# Editing a minibinder against a Colletotrichum protein

The target is a fungal N-terminal domain-containing protein from the Colletotrichum gloeosporioides species complex.

Target sequence: MEAAAGIVGLLSFAGQLLNGLVKLNEYIQDQRESDIRTENATRETELMISTITGLRSALQSVKDSNSTCDGTPWASHIVTLHTQLERCSRDLDDWVENHKPPSGPSSKRQKVSEVLQNRRVRAVRTLESKLVSHRAQISLSIGALNMWVYLSMLEVTILGL

Starting binder: SKKEKALKLIEKLMKMADDIFANADSNPEAIKKMEKSNPGDSFFDNAFLAAGDDFKELKKELEKLLS

Co-folded model of the target and the binder:
Amino acid sequence: MEAAAGIVGLLSFAGQLLNGLVKLNEYIQDQRESDIRTENATRETELMISTITGLRSALQSVKDSNSTCDGTPWASHIVTLHTQLERCSRDLDDWVENHKPPSGPSSKRQKVSEVLQNRRVRAVRTLESKLVSHRAQISLSIGALNMWVYLSMLEVTILGL
Amino acid sequence: SKKEKALKLIEKLMKMADDIFANADSNPEAIKKMEKSNPGDSFFDNAFLAAGDDFKELKKELEKLLS
């Protein structure tokens, strides 16, 4: 519990998730050439990128202001965040792997059937839904982290008076 | 004393933050609120949306003590 939940590890994992989100955004853009509307999925991907970027900033601030990243009273919060990011990253990796278009189709191949296009439309809608759900859960945790950091700094200030 | 009251309020608010952490992936009302959050909302304000009126009232009380 304590050893796996350090701020440094969480910062690293958040960076990995950001890289995955950037690649996902590129993948979604490539789907636009298939007449699949991607606006909502792109918006949610960009919102998630902003969310994880904000998380990294908050964590870096905690790391810089307190130098000690031990397994102290908030270690369970770090574990929760790590679990949430890992769950999100796995869902995104699974989605990309399961909805990768067949490699090598050229401009001519069959009208990739209407069935395949309908599956791709549903896949984009599923991705949008997953992104919304993960962003909401992670945002709640970021908010709680920011509350905790603010209150702990305020507590230190009051004790010093 | 104001100092002692402020510390007690901070402790209570930190416990509320702990509860949000503990239930972040299983609180459907808070999750719904976050799903509707706009791109311009700060993450700090999002925590207030999730914590609800009790948190806002306690924070206001704390701010009065520290003013």
């Amino acid at each position: 519990m304590e050893a796996a939940a350090g701020i440094v590890g969480l910062l690293s994992f958040a960076g990995q998730l950001l890289n995955g989100l950037v690649k996902l955004n590129e993948y979604i853009q490539d789907q636009r050439e298939s007449d699949i509307r991607t606006e909502n999925a792109t918006r949610e991907t960009e919102l998630m990128i902003s969310t994880i970027t904000g998380l990294r900033s908050a964590l870096q601030s905690v790391k810089d202001s307190n130098s000690t990243c031990d397994g102290t009273p908030w270690a369970s919060h770090i574990v929760t965040l790590h679990t949430q990011l890992e769950r999100c990253s796995r869902d995104l990796d699974d989605w990309v792997e399961n909805h990768k278009p067949p490699s090598g189709p050229s401009s001519k191949r069959q009208k990739v059937s209407e069935v395949l296009q309908n599956r791709r439309v549903r896949a984009v809608r599923t991705l949008e839904s997953k992104l919304v759900s993960h962003r909401a859960q992670i945002s709640l945790s970021i908010g709680a982290l920011n509350m905790w950091v603010y209150l702990s700094m305020l507590e230190v200030t009051i004790l010093g008076l | 004393s104001k100092k002692e009251k402020a510390l007690k309020l901070i402790e209570k608010l930190m416990k509320m933050a702990d509860d949000i952490f503990a239930n972040a992936d299983s609180n459907p009302e808070a999750i719904k609120k976050m799903e509707k959050s706009n791109p311009g909302d700060s993450f700090f304000d999002n925590a207030f949306l999730a914590a609800g009126d009790d948190f806002k009232e306690l924070k206001k009380e704390l701010e009065k003590l520290l003013s």

Every structure and outcome here reflects how a prediction model sees the interface, and none comes from an experiment.

Round 1. The edits are I10Y+E35W. In the starting binder, I10 on helix 1 lies against target L151, L154 and E155, while E35 on helix 2 touches target V132 and A136 and makes a backbone hydrogen bond to R135. By the model, the variant is about as likely to bind as the start, which remains the parent. The pose shifts, with Y10 meeting target L151, E155 and I158, and W35 meeting A136 and L140. The larger rings seem to exchange one patch of surface for another without net gain.

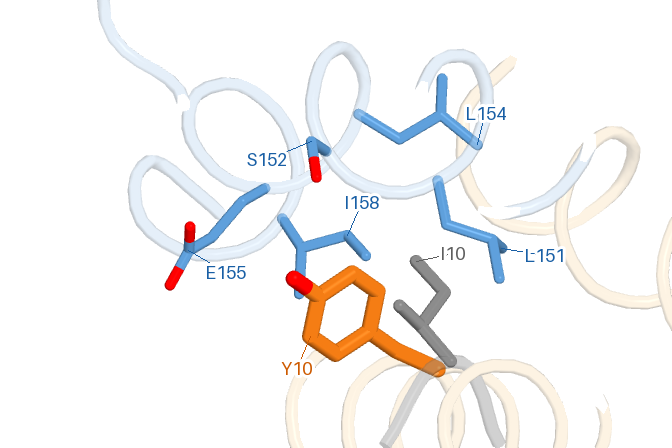
I10Y is shown with the old side chain in gray, the new one in orange, and target L151, S152, L154, E155 and I158 in blue. In every panel, a dashed line is a polar contact in that particular model; the text counts only contacts that most of the models share.

Round 2. D18M+A30P replaces a helix 1 aspartate that hydrogen bonds to target H77 and W148, and a helix 2 alanine resting on target L140. The pair is expected to hurt, so the parent stays. In a shifted pose, M18 touches target P73, H77 and W148 without the hydrogen bonds, and P30 has no lasting contact. The lost polar bonds may be responsible, or proline may distort its helix.

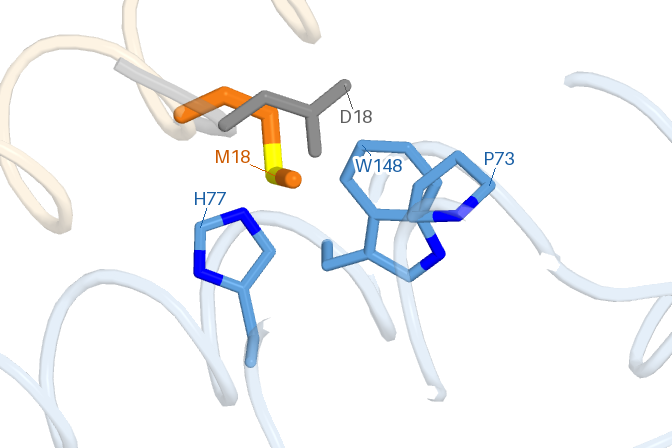
D18M is shown beside target P73, H77 and W148.

Round 3. Both edits in K3W+A17I fall on helix 1, where K3 touches target I158 and A17 touches target M147. The model finds this design less likely to bind, and it is dropped. The binder docks differently, with W3 against target L151, L154 and I158, and I17 against H77 and L140. The original arrangement may not accommodate the added bulk at one site or both.

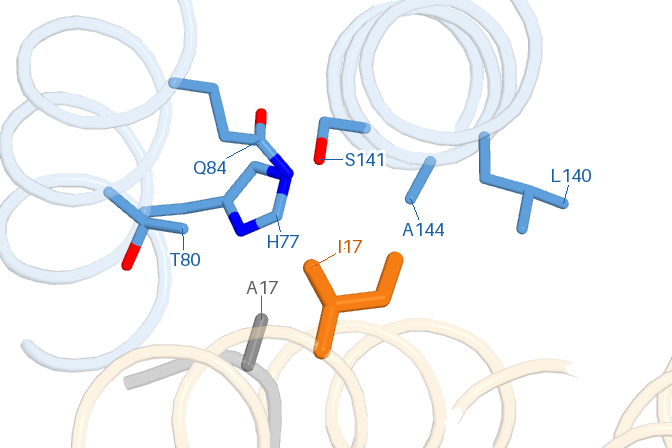
A17I is shown with the old binder laid onto the new pose, near target H77, T80, Q84, L140, S141 and A144.

Round 4. In A24W+M34Q, the loop residue A24 only grazes target Q84, Q137, L140 and S141, whereas M34 on helix 2 sits against target A136, S139 and L140. Binding becomes less likely, by the model, and the parent is unchanged. W24 reaches target Q137 and L140, but the pose shifts and Q34 finds no steady partner. Polar glutamine is plausibly a poor substitute for methionine on this mostly nonpolar patch, though the tryptophan could also be at fault.

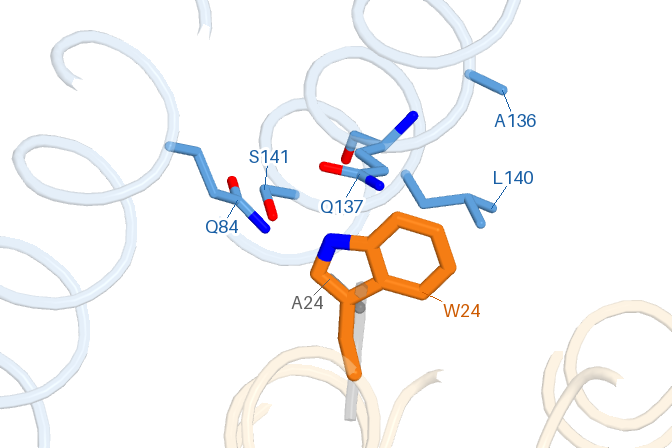
A24W appears with target Q84, A136, Q137, L140 and S141.

Round 5. F44M+A47F+L66I alters helices 3 and 4. In the parent, F44 touches target Y150, A47 lies over target G143 and M147, and L66 meets target L154 and I158. Together the edits are expected to help, and this design becomes the parent. F47 rests against target M147, while M44 and I66 make no consistent contact and binder I20 leaves target A144 and M147. A ring at position 47 may cover the methionine better than alanine does, but the contacts, mostly losses, do not clearly explain the gain.

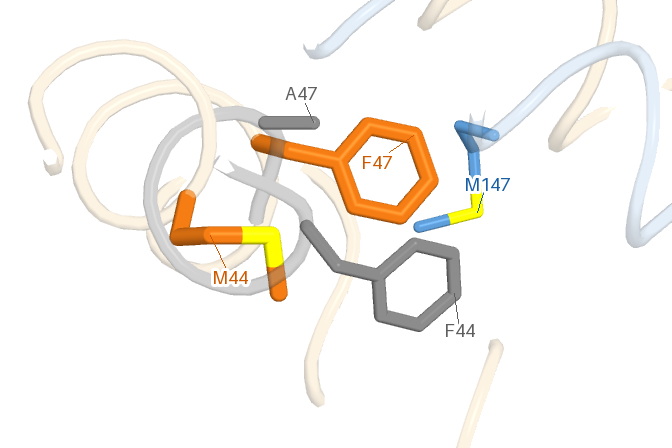
A47F and F44M are shown near target M147, with the old binder superposed on the new pose.

Round 6. A17G+F43Y+L62K spans helices 1, 3 and 4. Binder A17 brushes target A144, M147 and W148; F43 now covers target L140, G143, A144 and M147; and L62 touches target L154 and I158. The variant is less likely to bind, by the model, and is set aside. G17 remains marginal, Y43 keeps only target L140, and K62 keeps only target L154. Each edit has a plausible cost: glycine destabilizes helices, and the hydroxyl and the charge bring polarity to a greasy surface.

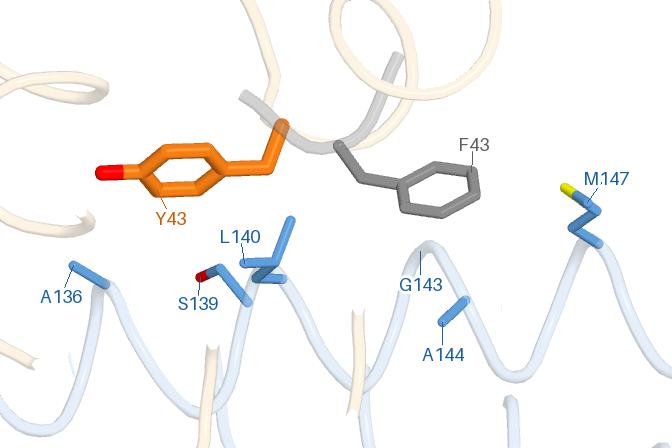
F43Y is drawn with target A136, S139, L140, G143, A144 and M147.

Round 7. L13V+I31L exchanges aliphatic side chains at L13, on helix 1 against target L151, and I31, on helix 2 against target Q137. These edits are expected to hurt and are not kept. V13 still touches target L151, and L31 touches A136 as well as Q137. The contacts offer no clear reason, although valine's shorter reach and lower helix propensity could matter.

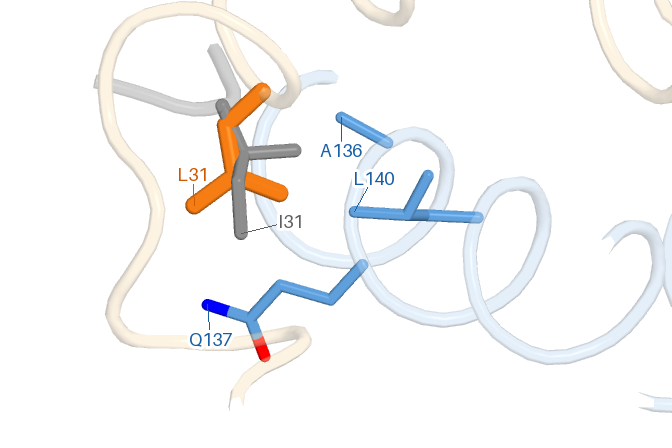
I31L is shown next to target A136, Q137 and L140.

Round 8. The edits are A17F+F21W+I31M. On helix 1, A17 lightly contacts target A144, M147 and W148, and F21 sits among target H77, T80, L81, S141 and A144; on helix 2, I31 meets target Q137. The model makes this design far less likely to bind, so the parent stands. F17 reaches target H77, A144 and W148, W21 touches H77, A144 and L145 and hydrogen bonds to S141, and M31 lies on A136 and Q137. These contacts look reasonable individually, but two enlarged rings a helical turn apart may crowd the space around target H77 and A144.

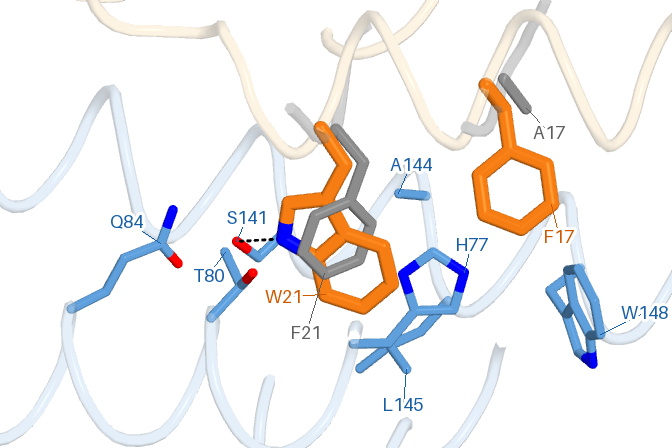
F21W and A17F appear among target H77, T80, Q84, S141, A144, L145 and W148.

Round 9. L13Y+E35R changes the helix 1 leucine touching target L151 and the helix 2 glutamate that now skims target R135 and A136. The combination is expected to hurt badly and is discarded. The model cannot place the binder with confidence, so there are no new contacts to interpret. Tyrosine may be too large for its site, or the arginine may be repelled by target R135, but both ideas are conjecture.

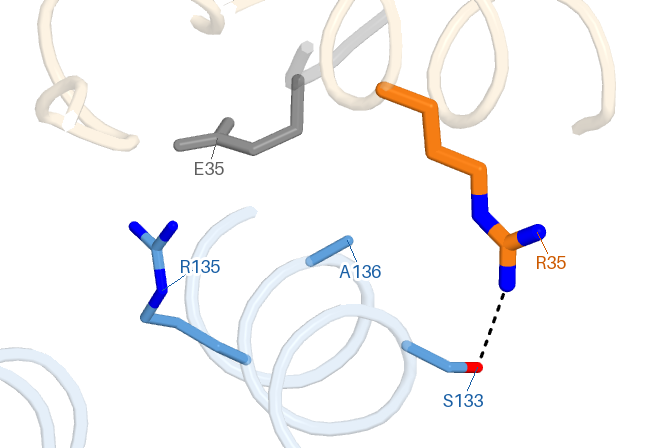
E35R is drawn with target S133, R135 and A136.

Round 10. I20T+F43Y adds hydroxyl groups at I20, on helix 1 beside target L140, and F43, on helix 3 over target L140, G143, A144 and M147. By the model, the result is less likely to bind than the parent, which is retained. T20 holds on to target L140, and Y43 again keeps only that leucine. The echo of round 6 suggests that tyrosine suits this nonpolar patch poorly, though neither round tests it alone.

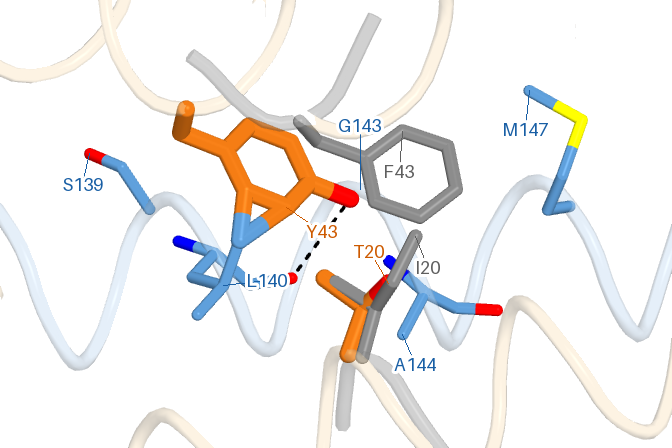
F43Y and I20T are shown with target S139, L140, G143, A144 and M147.

Round 11. In M14K+F55M, M14 on helix 1 starts against target W148, L151 and S152, and F55 on helix 4 against target M147. This design is more likely to bind, by the model, and takes over as the parent. K14 stays against target W148 and L151 and adds a salt bridge to E155, while M55 keeps the contact with target M147. Lysine probably fits because its hydrocarbon stem can pack as methionine does while its tip pairs with the acid, although F55M may share the credit.

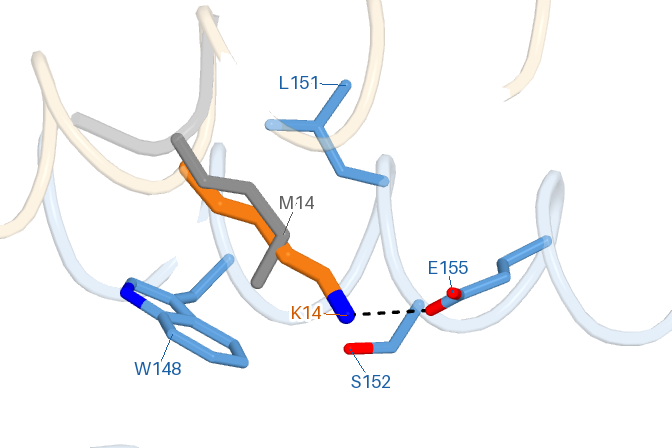
M14K is shown beside target W148, L151, S152 and E155.

Round 12. A17V+D25N edits the helix 1 alanine that just reaches target A144, M147 and W148, and a loop aspartate that forms a salt bridge with target R87. The pair is expected to help, and both edits pass into the parent. V17 settles against target A144 and M147, and N25 hydrogen bonds to target Q84 in place of the salt bridge. Elsewhere, binder K14 gains a hydrogen bond to target S152, F43 reaches target G54, and D18 loses target W148. Valine may fill a small gap and the amide may suit the neighboring glutamine, but their contributions cannot be separated.

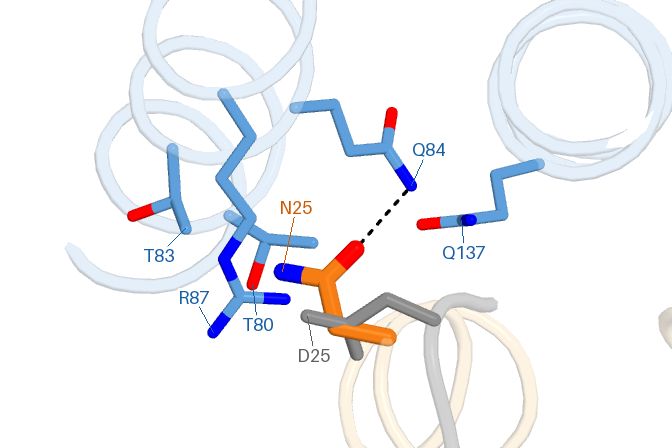
D25N appears with target T80, T83, Q84, R87 and Q137.

Round 13. E35L+F43I+A50F involves helices 2 and 3. Binder E35 touches target V132 and A136, F43 now lies against target T51, G54 and I142, and A50 grazes target L140. The model rates binding as less likely, and none of the edits is kept. L35 retains only target A136 and I43 only target I142, while F50 leans on target L140. Isoleucine seems too short to bridge the target helices as phenylalanine does, which may outweigh the added packing.

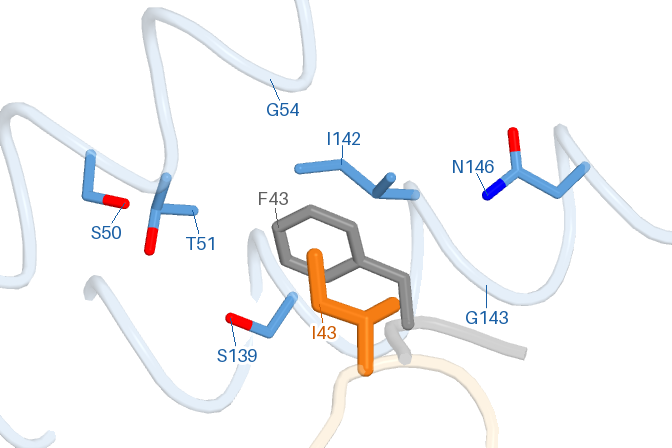
F43I is drawn among target S50, T51, G54, S139, I142, G143 and N146.

Round 14. A6P+E63R replaces A6 on helix 1, in glancing contact with target I158, and E63 on helix 4, which hydrogen bonds to target Y150. This is expected to hurt, leaving the parent in place. P6 stays at the fringe of target I158, R63 has no stable partner, and binder M34 comes away from target A136, S139 and L140. The missing hydrogen bond and a proline within a helix are both credible causes.

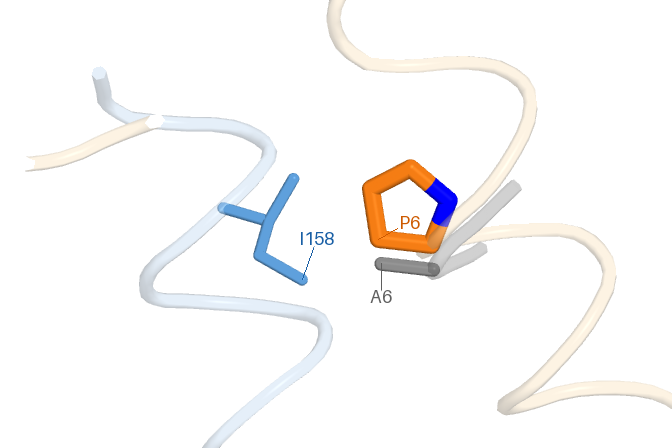
A6P is shown near target I158.

Round 15. The edits are A30S+K59Q. On helix 2, A30 skims target L140, and on helix 4, K59 lies along target M147 and Y150. The variant is less likely to bind, by the model, and is not carried forward. S30 stays peripheral, while Q59 touches target M147 and hydrogen bonds to Y150. Binder E63 loses its own bond to that tyrosine, F43 loses target T51, and I66 loses target I158. The new bond thus appears only to replace an existing one, at some cost in packing.

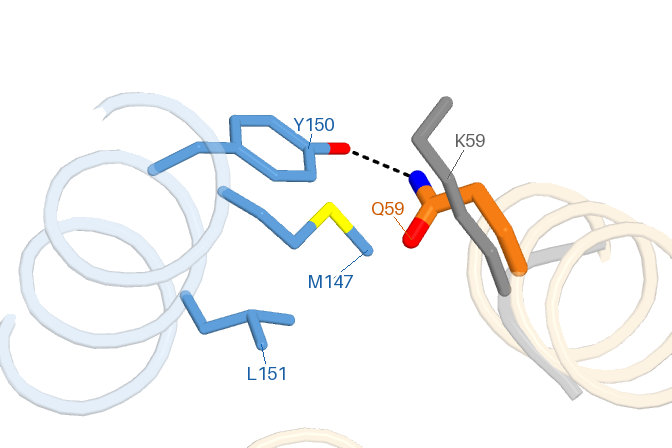
K59Q appears beside target M147, Y150 and L151.

Round 16. L13F+E63G changes L13, on helix 1 against target M147 and L151, and E63, the helix 4 hydrogen bond partner of target Y150. The edits are expected to hurt a great deal, and the parent stays. F13 touches only target L151, G63 makes no steady contact, and binder E11 comes close to the like-charged target E155. Binder F21 and M34 also lose some packing. The ring may displace helix 1, while glycine removes the hydrogen bond and probably loosens helix 4.

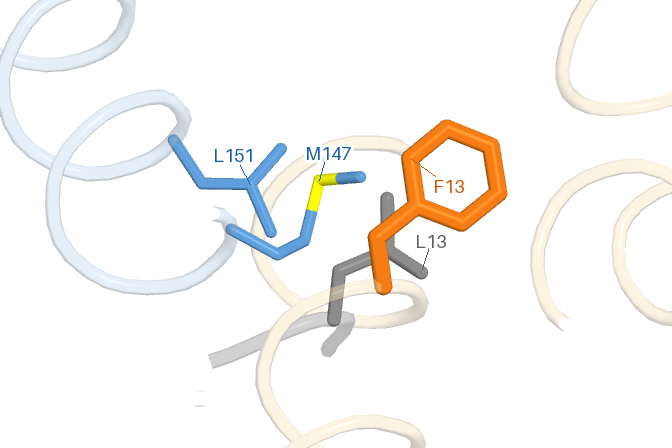
L13F is shown with target M147 and L151.

The best design is the parent from round 12, carrying M14K+A17V+D25N+F44M+A47F+F55M+L66I. By the model, it is far more likely to bind than the start, and its interface is predicted with confidence.

Final binder: SKKEKALKLIEKLKKMVDDIFANANSNPEAIKKMEKSNPGDSFMDNFFLAAGDDMKELKKELEKLIS

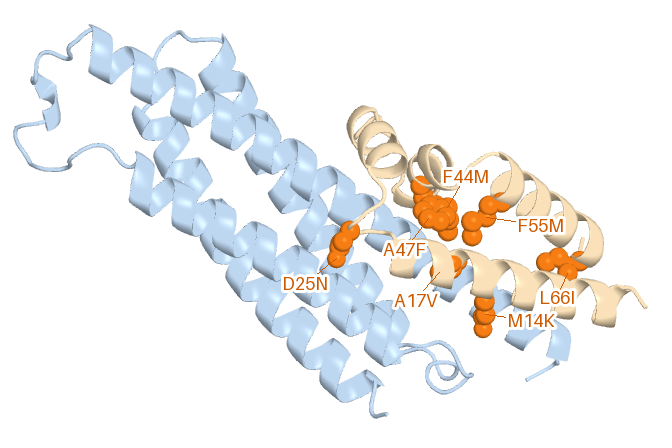
The final complex is shown with the target in pale blue, the binder in pale orange, and side chains that differ from the start as orange spheres.

The predictions favor a binder that covers the target helix from A136 to L159 with mostly nonpolar side chains. On binder helix 1, L7, I10 and L13 supply aliphatic packing, a modest valine at 17 meets target A144 and M147, and F21 reaches between target H77, L81 and L145. Binder M34 covers target L140, F43 bridges to target T51 and G54, and M44, F47, F48 and M55 gather around target M147. At the edges, the favored residues have specific polar partners: binder K14 with target D70, S152 and E155, D18 with target H77, N25 with target Q84, and E63 with target Y150.

Since edits always come in groups, the cautions for single binder positions are inferences. The predictions disfavor aromatic rings at 13, large rings at 17 and 21 together, tyrosine or isoleucine at 43, and proline or glycine in the helices. They also lean against polar replacements at 20, 34 and 62, and against giving up the side chains that hydrogen bond from 18 and 63.